A helical minibinder against a CopY family transcriptional regulator

The target was a CopY family transcriptional regulator from Eubacteriales. Its site was a long, mostly helical surface, with leucines and phenylalanines flanked by charged side chains. The binder was a 70-residue protein that laid two helices across it.

Target sequence: MKASTSVRKERLSLNNNTQERLTAAELDIMLCLWKYTQPVRTARLLEDLQPVHSWTLSTLKVLLGRLEEKGYVQVTRQGRFTLYQPLVAEAEYRRRETGGLLHRFFGGSPQKLVASLVEDGSLTGEDIAALEAILRKAREDHADENL

Starting binder sequence: SSVEEEMRQYERFAAAFVKFIEFLRREAGSDQQRRAVDRLEKKLGDELGMLYRLLMSALAAEAAAADDNQ

Structure prediction before any mutation:
């Protein structure tokens, strides 16, 4: 895709601001990877995840592929083994998530928080209108606090 | 530590989030508005939950490192 090549190049330049967020399942995998100082075999990750997930090896490989596509893991081969290591440090991801959430909630108005959720597709425009109506009425009801 | 400060910031945010959702829920006057508040709570709550897990993992790692220095 022509547009994806240009966007990907730009995304890599600004990676920490535009990188797609982890799902809960993907976070579980990254939390395992972040415990290691060396690249990790697929089978070892599967063992670590058994208490929480009953995934097949095939399922884990699909999720690791998505993590590679999102830029969170590097995949290498050493002999016949496939190895995985994080490309994004845990502290870096944590700070980005904390900063992003705090900025959305405190850095703007509640209206800007609600508006941002439309842009990422989390809520419908109807949901946003309903939430904005609540907030508008609340501001009207609290205007007399200046008395 | 830096992680302990991050946890204190998280706790303040989580408290504000709870109060914000409670406020929206009390002010919602229609089923449509209540459903919108529920979806908002789930979305932001899921993000808070994931951030909590990151913070707890980081705190555990700090505790383990401190024990190794004892």
């Amino acid at each position: 895709m022509k547009a994806s090549t240009s966007v990907r190049k730009e995304r890599l330049s600004l990676n920490n601001n535009t990188q797609e967020r982890l799902t809960a399942a993907e976070l579980d995998i990254m939390l395992c990877l972040w415990k290691y100082t060396q690249p990790v075999r697929t089978a070892r990750l599967l063992e670590d995840l058994q208490p929480v997930h009953s995934w097949t090896l095939s399922t884990l490989k699909v999720l690791l592929g998505r993590l590679e596509e999102k830029g969170y893991v590097q995949v290498t081969r050493q002999g016949r083994f496939t190895l995985y290591q994080p490309l994004v440090a845990e502290a870096e991801y944590r700070r980005r998530e904390t900063g992003g959430l705090l900025h959305r909630f405190f850095g703007g108005s509640p209206q800007k928080l609600v508006a941002s959720l439309v842009e990422d597709g989390s809520l419908t425009g109807e949901d946003i209108a309903a939430l904005e109506a609540i907030l508008r009425k609340a501001r009207e009801d609290h205007a007399d606090e200046n008395l | 530590s830096s992680v302990e400060e991050e946890m204190r910031q998280y706790e303040r945010f989580a408290a504000a989030f709870v109060k914000f959702i409670e406020f929206l829920r009390r002010e919602a006057g229609s089923d449509q508005q209540r459903r919108a508040v529920d979806r908002l709570e789930k979305k932001l709550g899921d993000e808070l939950g994931m951030l909590y897990r990151l913070l707890m993992s980081a705190l555990a790692a700090e505790a383990a490192a401190a024990d190794d220095n004892q």

Nothing was measured at the bench: all structures and effects on binding were computed. Each variant was made from the parent, the best design up to that point. Mutated residues always belong to the binder, and the partners they contact to the target.

The first variant was F20Y/E27D, both in helix 1. Phe20 rested against the target's Phe105 and Pro110, while Glu27 lay near the like-charged Asp141. The variant showed essentially unchanged predicted binding. Tyr20 kept Phe105 and exchanged Pro110 for Leu113, and Asp27 only grazed Ile134 and Ala138. The nearby like charge had apparently cost little.

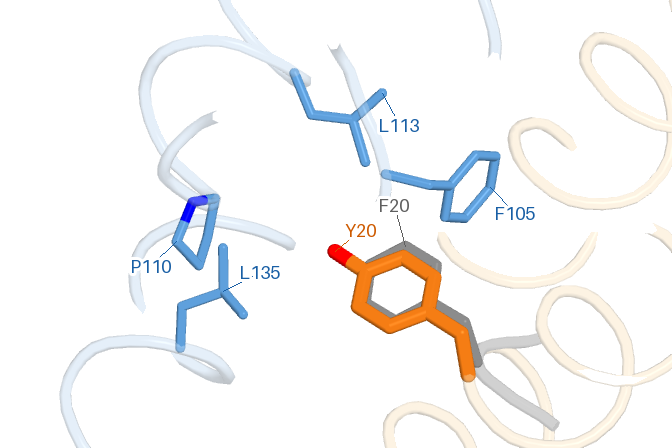
F20Y, with the old side chain in gray, the new in orange, and target Phe105, Pro110, Leu113 and Leu135 in blue. In every panel, a dashed line is a polar contact in that particular model; the text goes by what most predictions agree on, which may be fewer bonds.

L48M/L54W changed two leucines in helix 2. Leu48 touched the target's Leu101, and Leu54 sat among Leu27, Trp34, Glu90, Tyr93 and Arg94. The predicted consequence was greatly weakened binding, and the binder could not be placed reliably. Tryptophan may have been too large for that pocket, although the two mutations were not separated.

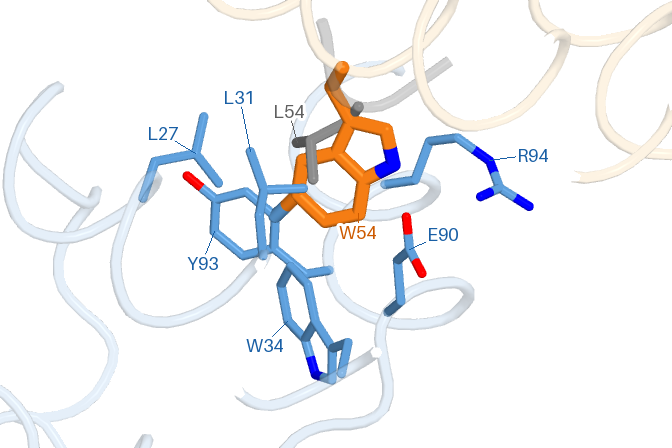
L54W among target Leu27, Leu31, Trp34, Glu90, Tyr93 and Arg94.

F13Y added a hydroxyl to a helix 1 ring that lay against the target's Leu101, Leu102, Phe105 and Phe106. For this binder, the mutation was predicted to be neutral. Tyr13 kept those partners, reached Thr98 and hydrogen-bonded to the Leu102 backbone. The new bond perhaps only repaid the cost of taking the hydroxyl out of water.

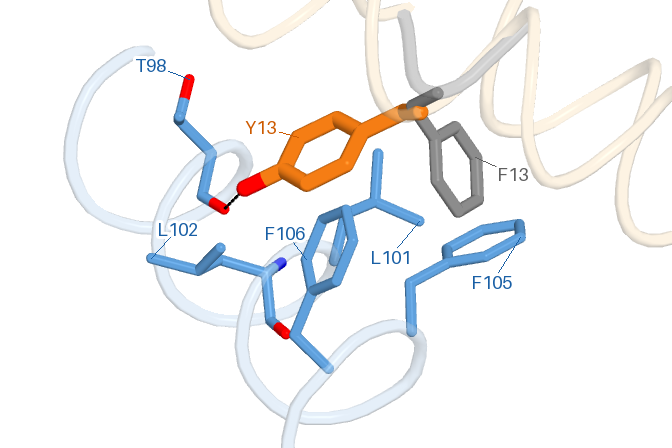
F13Y beside target Thr98, Leu101, Leu102, Phe105 and Phe106.

A36W/A58Y placed aromatic rings on helix 2, where Ala36 met the target's Asp127 and Leu131, and Ala58 brushed Glu90 and Arg94. In terms of predicted binding, this was a large step backward from the parent. No dependable arrangement of the complex emerged. One or both sites probably lacked room for a ring.

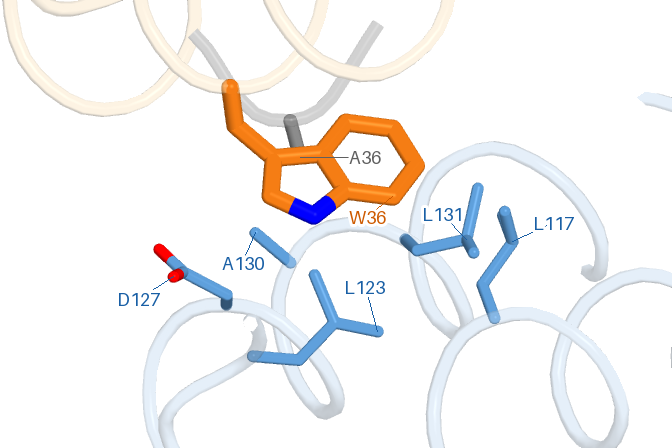
A36W with target Leu117, Leu123, Asp127, Ala130 and Leu131.

F20M/K43Y altered both helices. Phe20 touched the target's Phe105 and Pro110, while Lys43 lay against Leu117, hydrogen-bonded to Ser122 and sat near the positive Arg21. The computed effect on binding was judged neutral. Met20 retained Phe105, and Tyr43 hydrogen-bonded to Arg21 and Asp120. Any benefit may have been offset by losing Pro110, or by the binder's Glu47 approaching the target's Glu97.

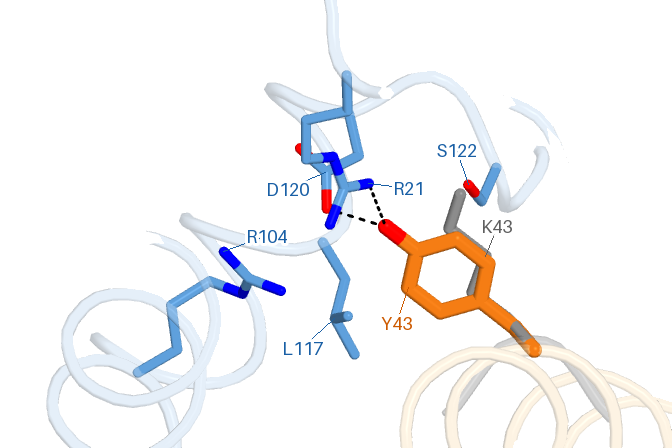
K43Y near target Arg21, Arg104, Leu117, Asp120 and Ser122.

E6H/Q9V lay early in helix 1, where Glu6 formed a salt bridge with the target's Arg94 and Gln9 touched Leu102. With these swapped in, the design ended up a weaker predicted binder, and its placement was uncertain. Histidine may have suited Arg94 poorly, or valine, a weak helix former, may have unsettled the helix.

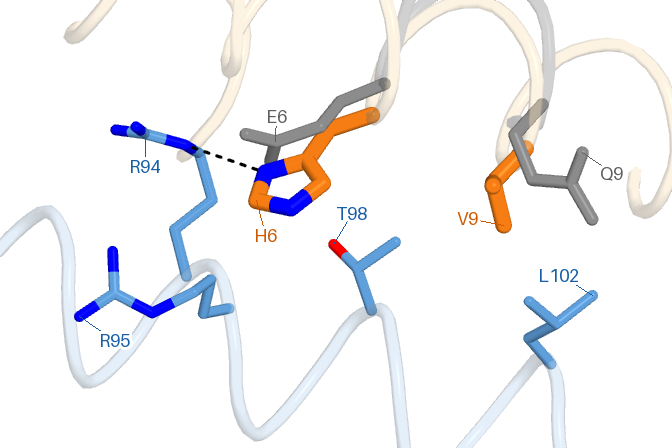
E6H/Q9V with target Arg94, Arg95, Thr98 and Leu102.

A16L enlarged a helix 1 side chain that rested on the target's Phe106. The variant showed about the same modelled binding as the parent. Leu16 found no partner beyond Phe106, which probably explains why the extra bulk added nothing. Elsewhere, the binder's Lys43 lost its hydrogen bond to Ser122.

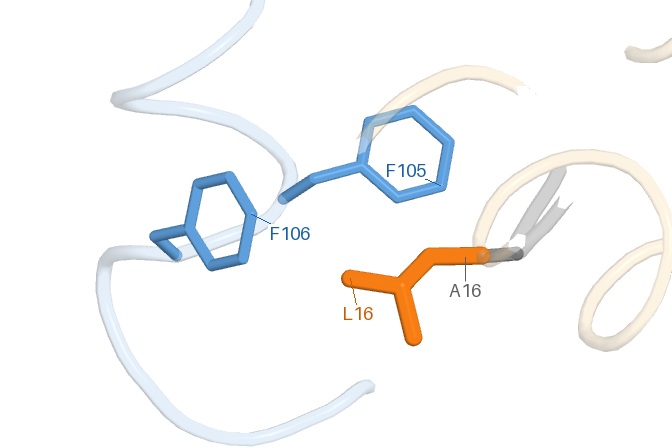
A16L beside target Phe105 and Phe106.

F13E/Q33E put an acid on each helix. Phe13 occupied the target's hydrophobic patch around Leu102 and Phe105, and Gln33 touched Ala130 and Ile134. The computed consequence was preserved binding. Glu13 kept Phe106 and made a hydrogen bond to the Leu102 backbone, while Glu33 added a salt bridge to Lys137. Either that bridge compensated for lost packing, or the ring at position 13 had contributed less than its contacts suggested.

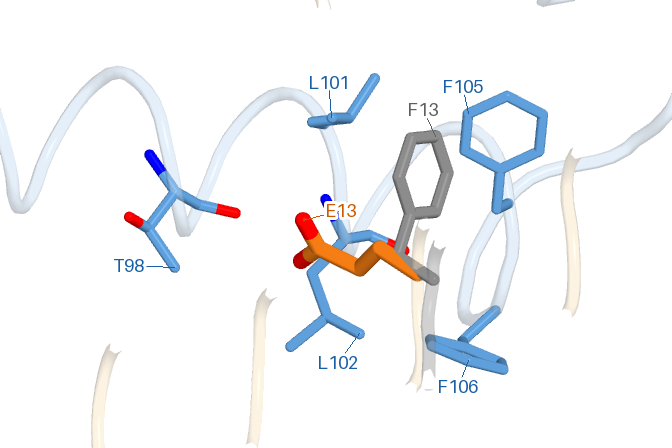
F13E with target Thr98, Leu101, Leu102, Phe105 and Phe106.

E47R/R53S changed two charges in helix 2. Glu47 formed salt bridges with the target's Arg21 and Arg104, and Arg53 paired with Asp28. For this binder, the pair was predicted to hinder binding severely, leaving no trustworthy model of the complex. An arginine facing two arginines would be repelled, and serine could not replace the bridge to Asp28, so either mutation might have been responsible.

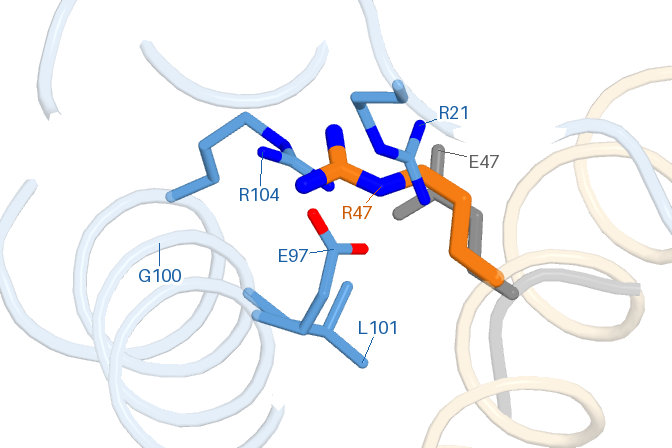
E47R, laid onto the parent's pose, near target Arg21, Glu97, Leu101 and Arg104.

Q32K/S57H modified widely separated parts of helix 2. Gln32 made only glancing contact with the target's Glu126 and Ala130, as did Ser57 with Leu31. In terms of predicted binding, this was an improvement, and the variant became the parent. His57 settled against Leu31, and the binder's Phe17 gained contact with Phe105. Lys32 still only skimmed the surface, though its charge complemented Glu126. Better packing, charge attraction or both could have helped.

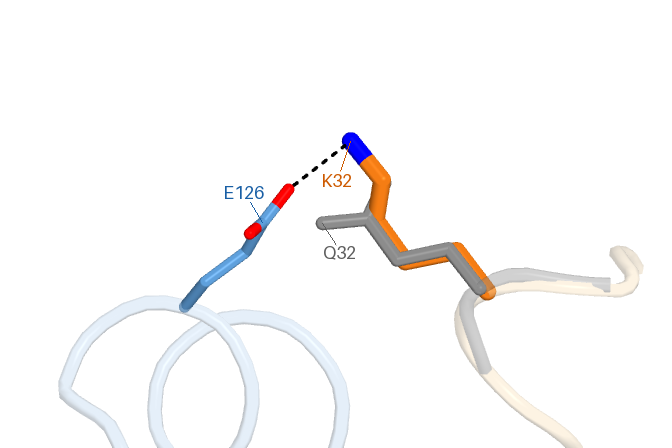
Q32K beside target Glu126.

F13L replaced the ring that, in this parent, touched the target's Leu101, Leu102 and Phe106. Its computed effect on binding was judged strongly favorable, and it was carried forward. Leu13 nestled against Leu101, Leu102 and Phe105. Because it was made alone, this mutation could be credited with the gain, although the small shift in contacts did not explain its size. A compact aliphatic side chain probably fitted the patch better than a rigid ring or a charged glutamate.

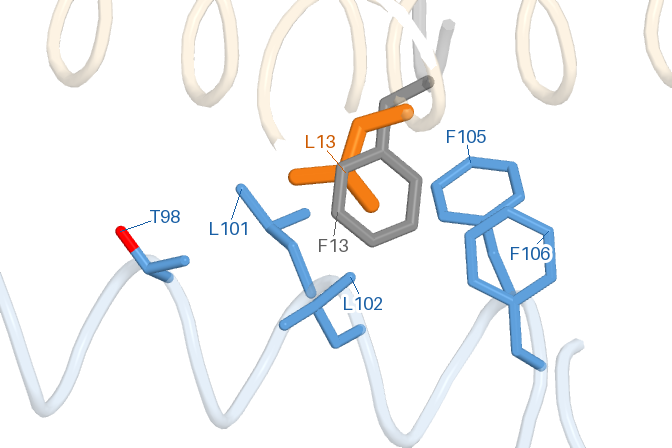
F13L among target Thr98, Leu101, Leu102, Phe105 and Phe106.

Q9K/R12Q moved a positive charge along helix 1. Gln9 now scarcely reached the target's Leu102, and Arg12 lay on Phe106. With these swapped in, the design was expected to bind much like the parent. Lys9 packed against Thr98 and Leu102, whereas Gln12 largely withdrew from Phe106, so a gain and a loss may have cancelled.

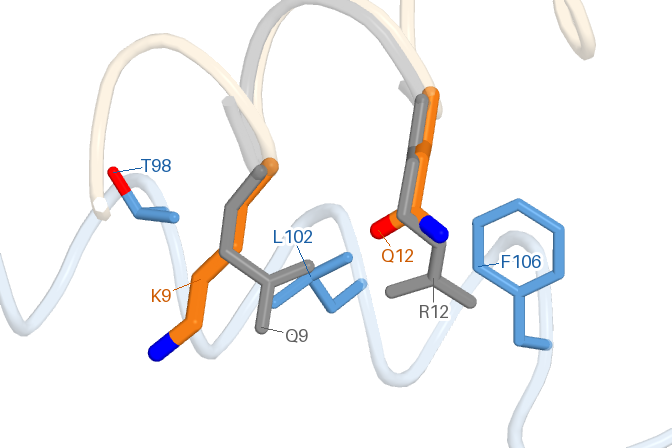
Q9K/R12Q with target Thr98, Leu102 and Phe106.

F17Y added a hydroxyl to a helix 1 ring in contact with the target's Phe105. The variant showed no real change in predicted binding. Tyr17 kept that contact, suggesting that either ring served. Elsewhere, the binder's Lys43 gained packing against Asp120 and its Leu40 lost Leu123.

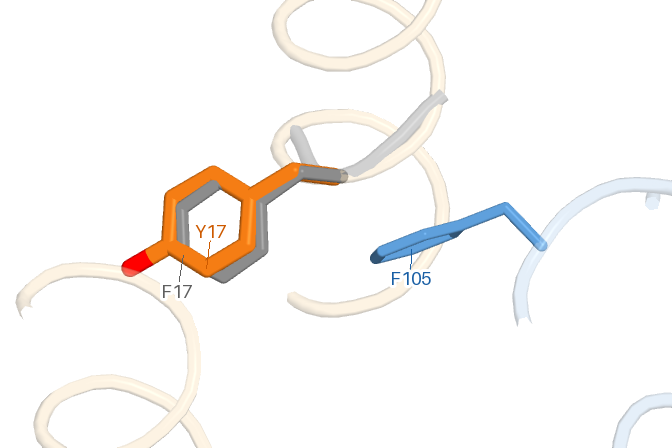
F17Y beside target Phe105.

S2E/E6Q shifted a negative charge toward the binder's amino terminus. Ser2 had no consistent partner, and Glu6 was paired with the target's Arg94. The predicted consequence was strengthened binding, and this variant became the parent. Glu2 formed a salt bridge with Arg95, Gln6 held Arg94 through a hydrogen bond, and the binder's Leu51 gained contact with Leu101. Engaging both arginines was the likely advantage, but neither mutation was tested alone.

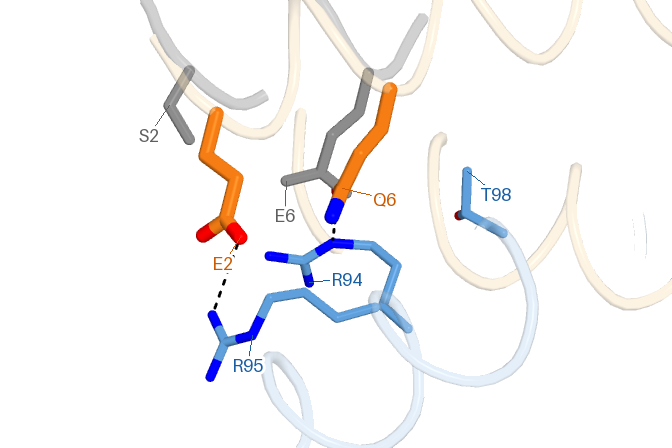
S2E/E6Q with target Arg94, Arg95 and Thr98.

L13I/K43A changed one residue in each helix. Leu13 by now touched the target's Leu101, Leu102, Phe105 and Phe106, while Lys43 bridged to Asp120 and rested on Ser122, close to Arg21. For this binder, the pair was modelled as binding-neutral. Ile13 kept all but Phe106, and Ala43 hardly reached Ser122, while the binder's Leu40 and Leu44 met Leu117. Isoleucine seemed an adequate substitute, and the added packing may have made up for the lost bridge.

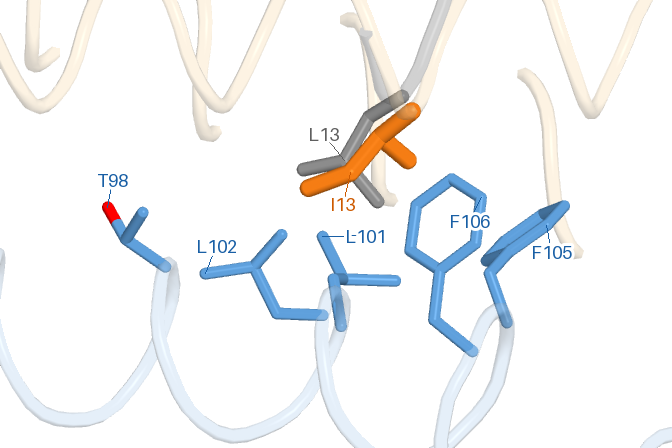
L13I among target Thr98, Leu101, Leu102, Phe105 and Phe106.

K43N put a neutral amide in place of the same lysine, between the target's Asp120, Ser122 and Arg21. In terms of predicted binding, it was neither a gain nor a loss. Asn43 packed against Ser122 and hydrogen-bonded to its backbone. Lysine's attraction to Asp120 had perhaps been balanced by repulsion from Arg21, making its charge dispensable.

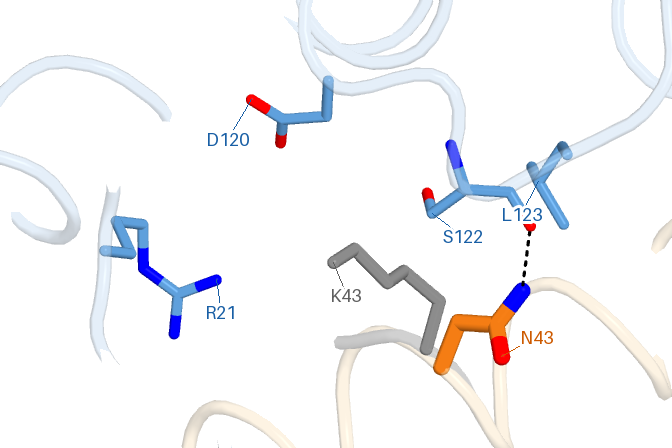
K43N near target Arg21, Asp120, Ser122 and Leu123.

L54M altered the helix 2 leucine surrounded by the target's Leu27, Trp34, Tyr93 and Arg94. The verdict on its computed binding was neutral. Met54 lost Trp34, gained Glu97 and kept the other partners. A flexible hydrophobic side chain close to leucine in size apparently fitted the pocket about as well.

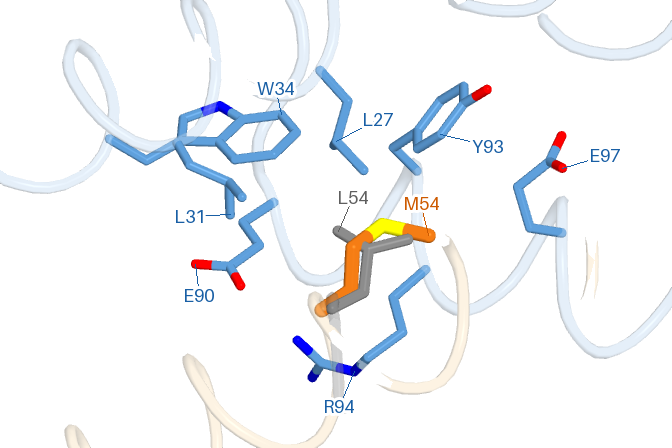
L54M among target Leu27, Trp34, Tyr93, Arg94 and Glu97.

The best design overall carried S2E/E6Q/F13L/Q32K/S57H. It was predicted to bind far better than the starting design, and its interface was modelled with confidence.

Final binder sequence: SEVEEQMRQYERLAAAFVKFIEFLRREAGSDKQRRAVDRLEKKLGDELGMLYRLLMHALAAEAAAADDNQ

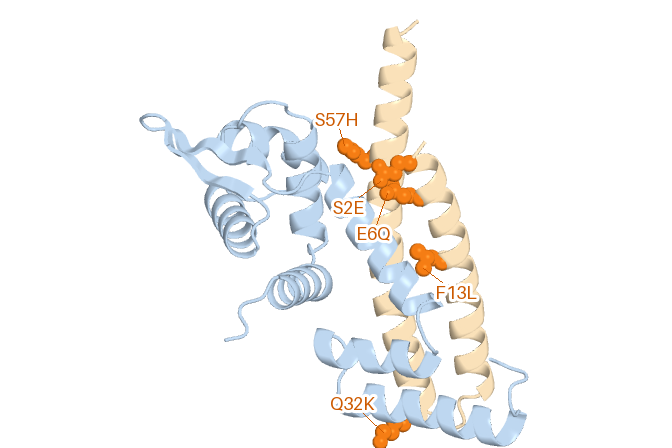
The whole final complex, with the target in pale blue, the binder in pale orange, and the side chains that differ from the start as orange spheres.

Taken together, the predictions favored a hydrophobic core of well-fitting side chains. The clearest preference was at binder position 13, where leucine, or probably isoleucine, suited the target's Leu101, Leu102, Phe105 and Phe106 better than an aromatic ring. Leucine or methionine at position 54 served the pocket by target Leu27 and Tyr93. The binder's Leu24, Leu40, Met50 and Leu51 extended the hydrophobic contact, though they were never varied.

Around this core, the predictions favored complementary polar groups: glutamate at binder position 2 and glutamine at 6 for target Arg95 and Arg94, glutamate at 47 for Arg21 and Arg104, and arginine at 53 for Asp28. In the final model, binder Lys32 and Arg39 paired with target Glu126 and Asp127, and binder His57 touched Leu31 and hydrogen-bonded to Glu90. Positions 16, 17, 20 and 43 accepted substitutions without predicted benefit. The changes to avoid were all seen as pairs: large rings at 36 and 58, tryptophan at 54 with methionine at 48, charge reversal at 47 with loss of the arginine at 53, and histidine at 6 with valine at 9.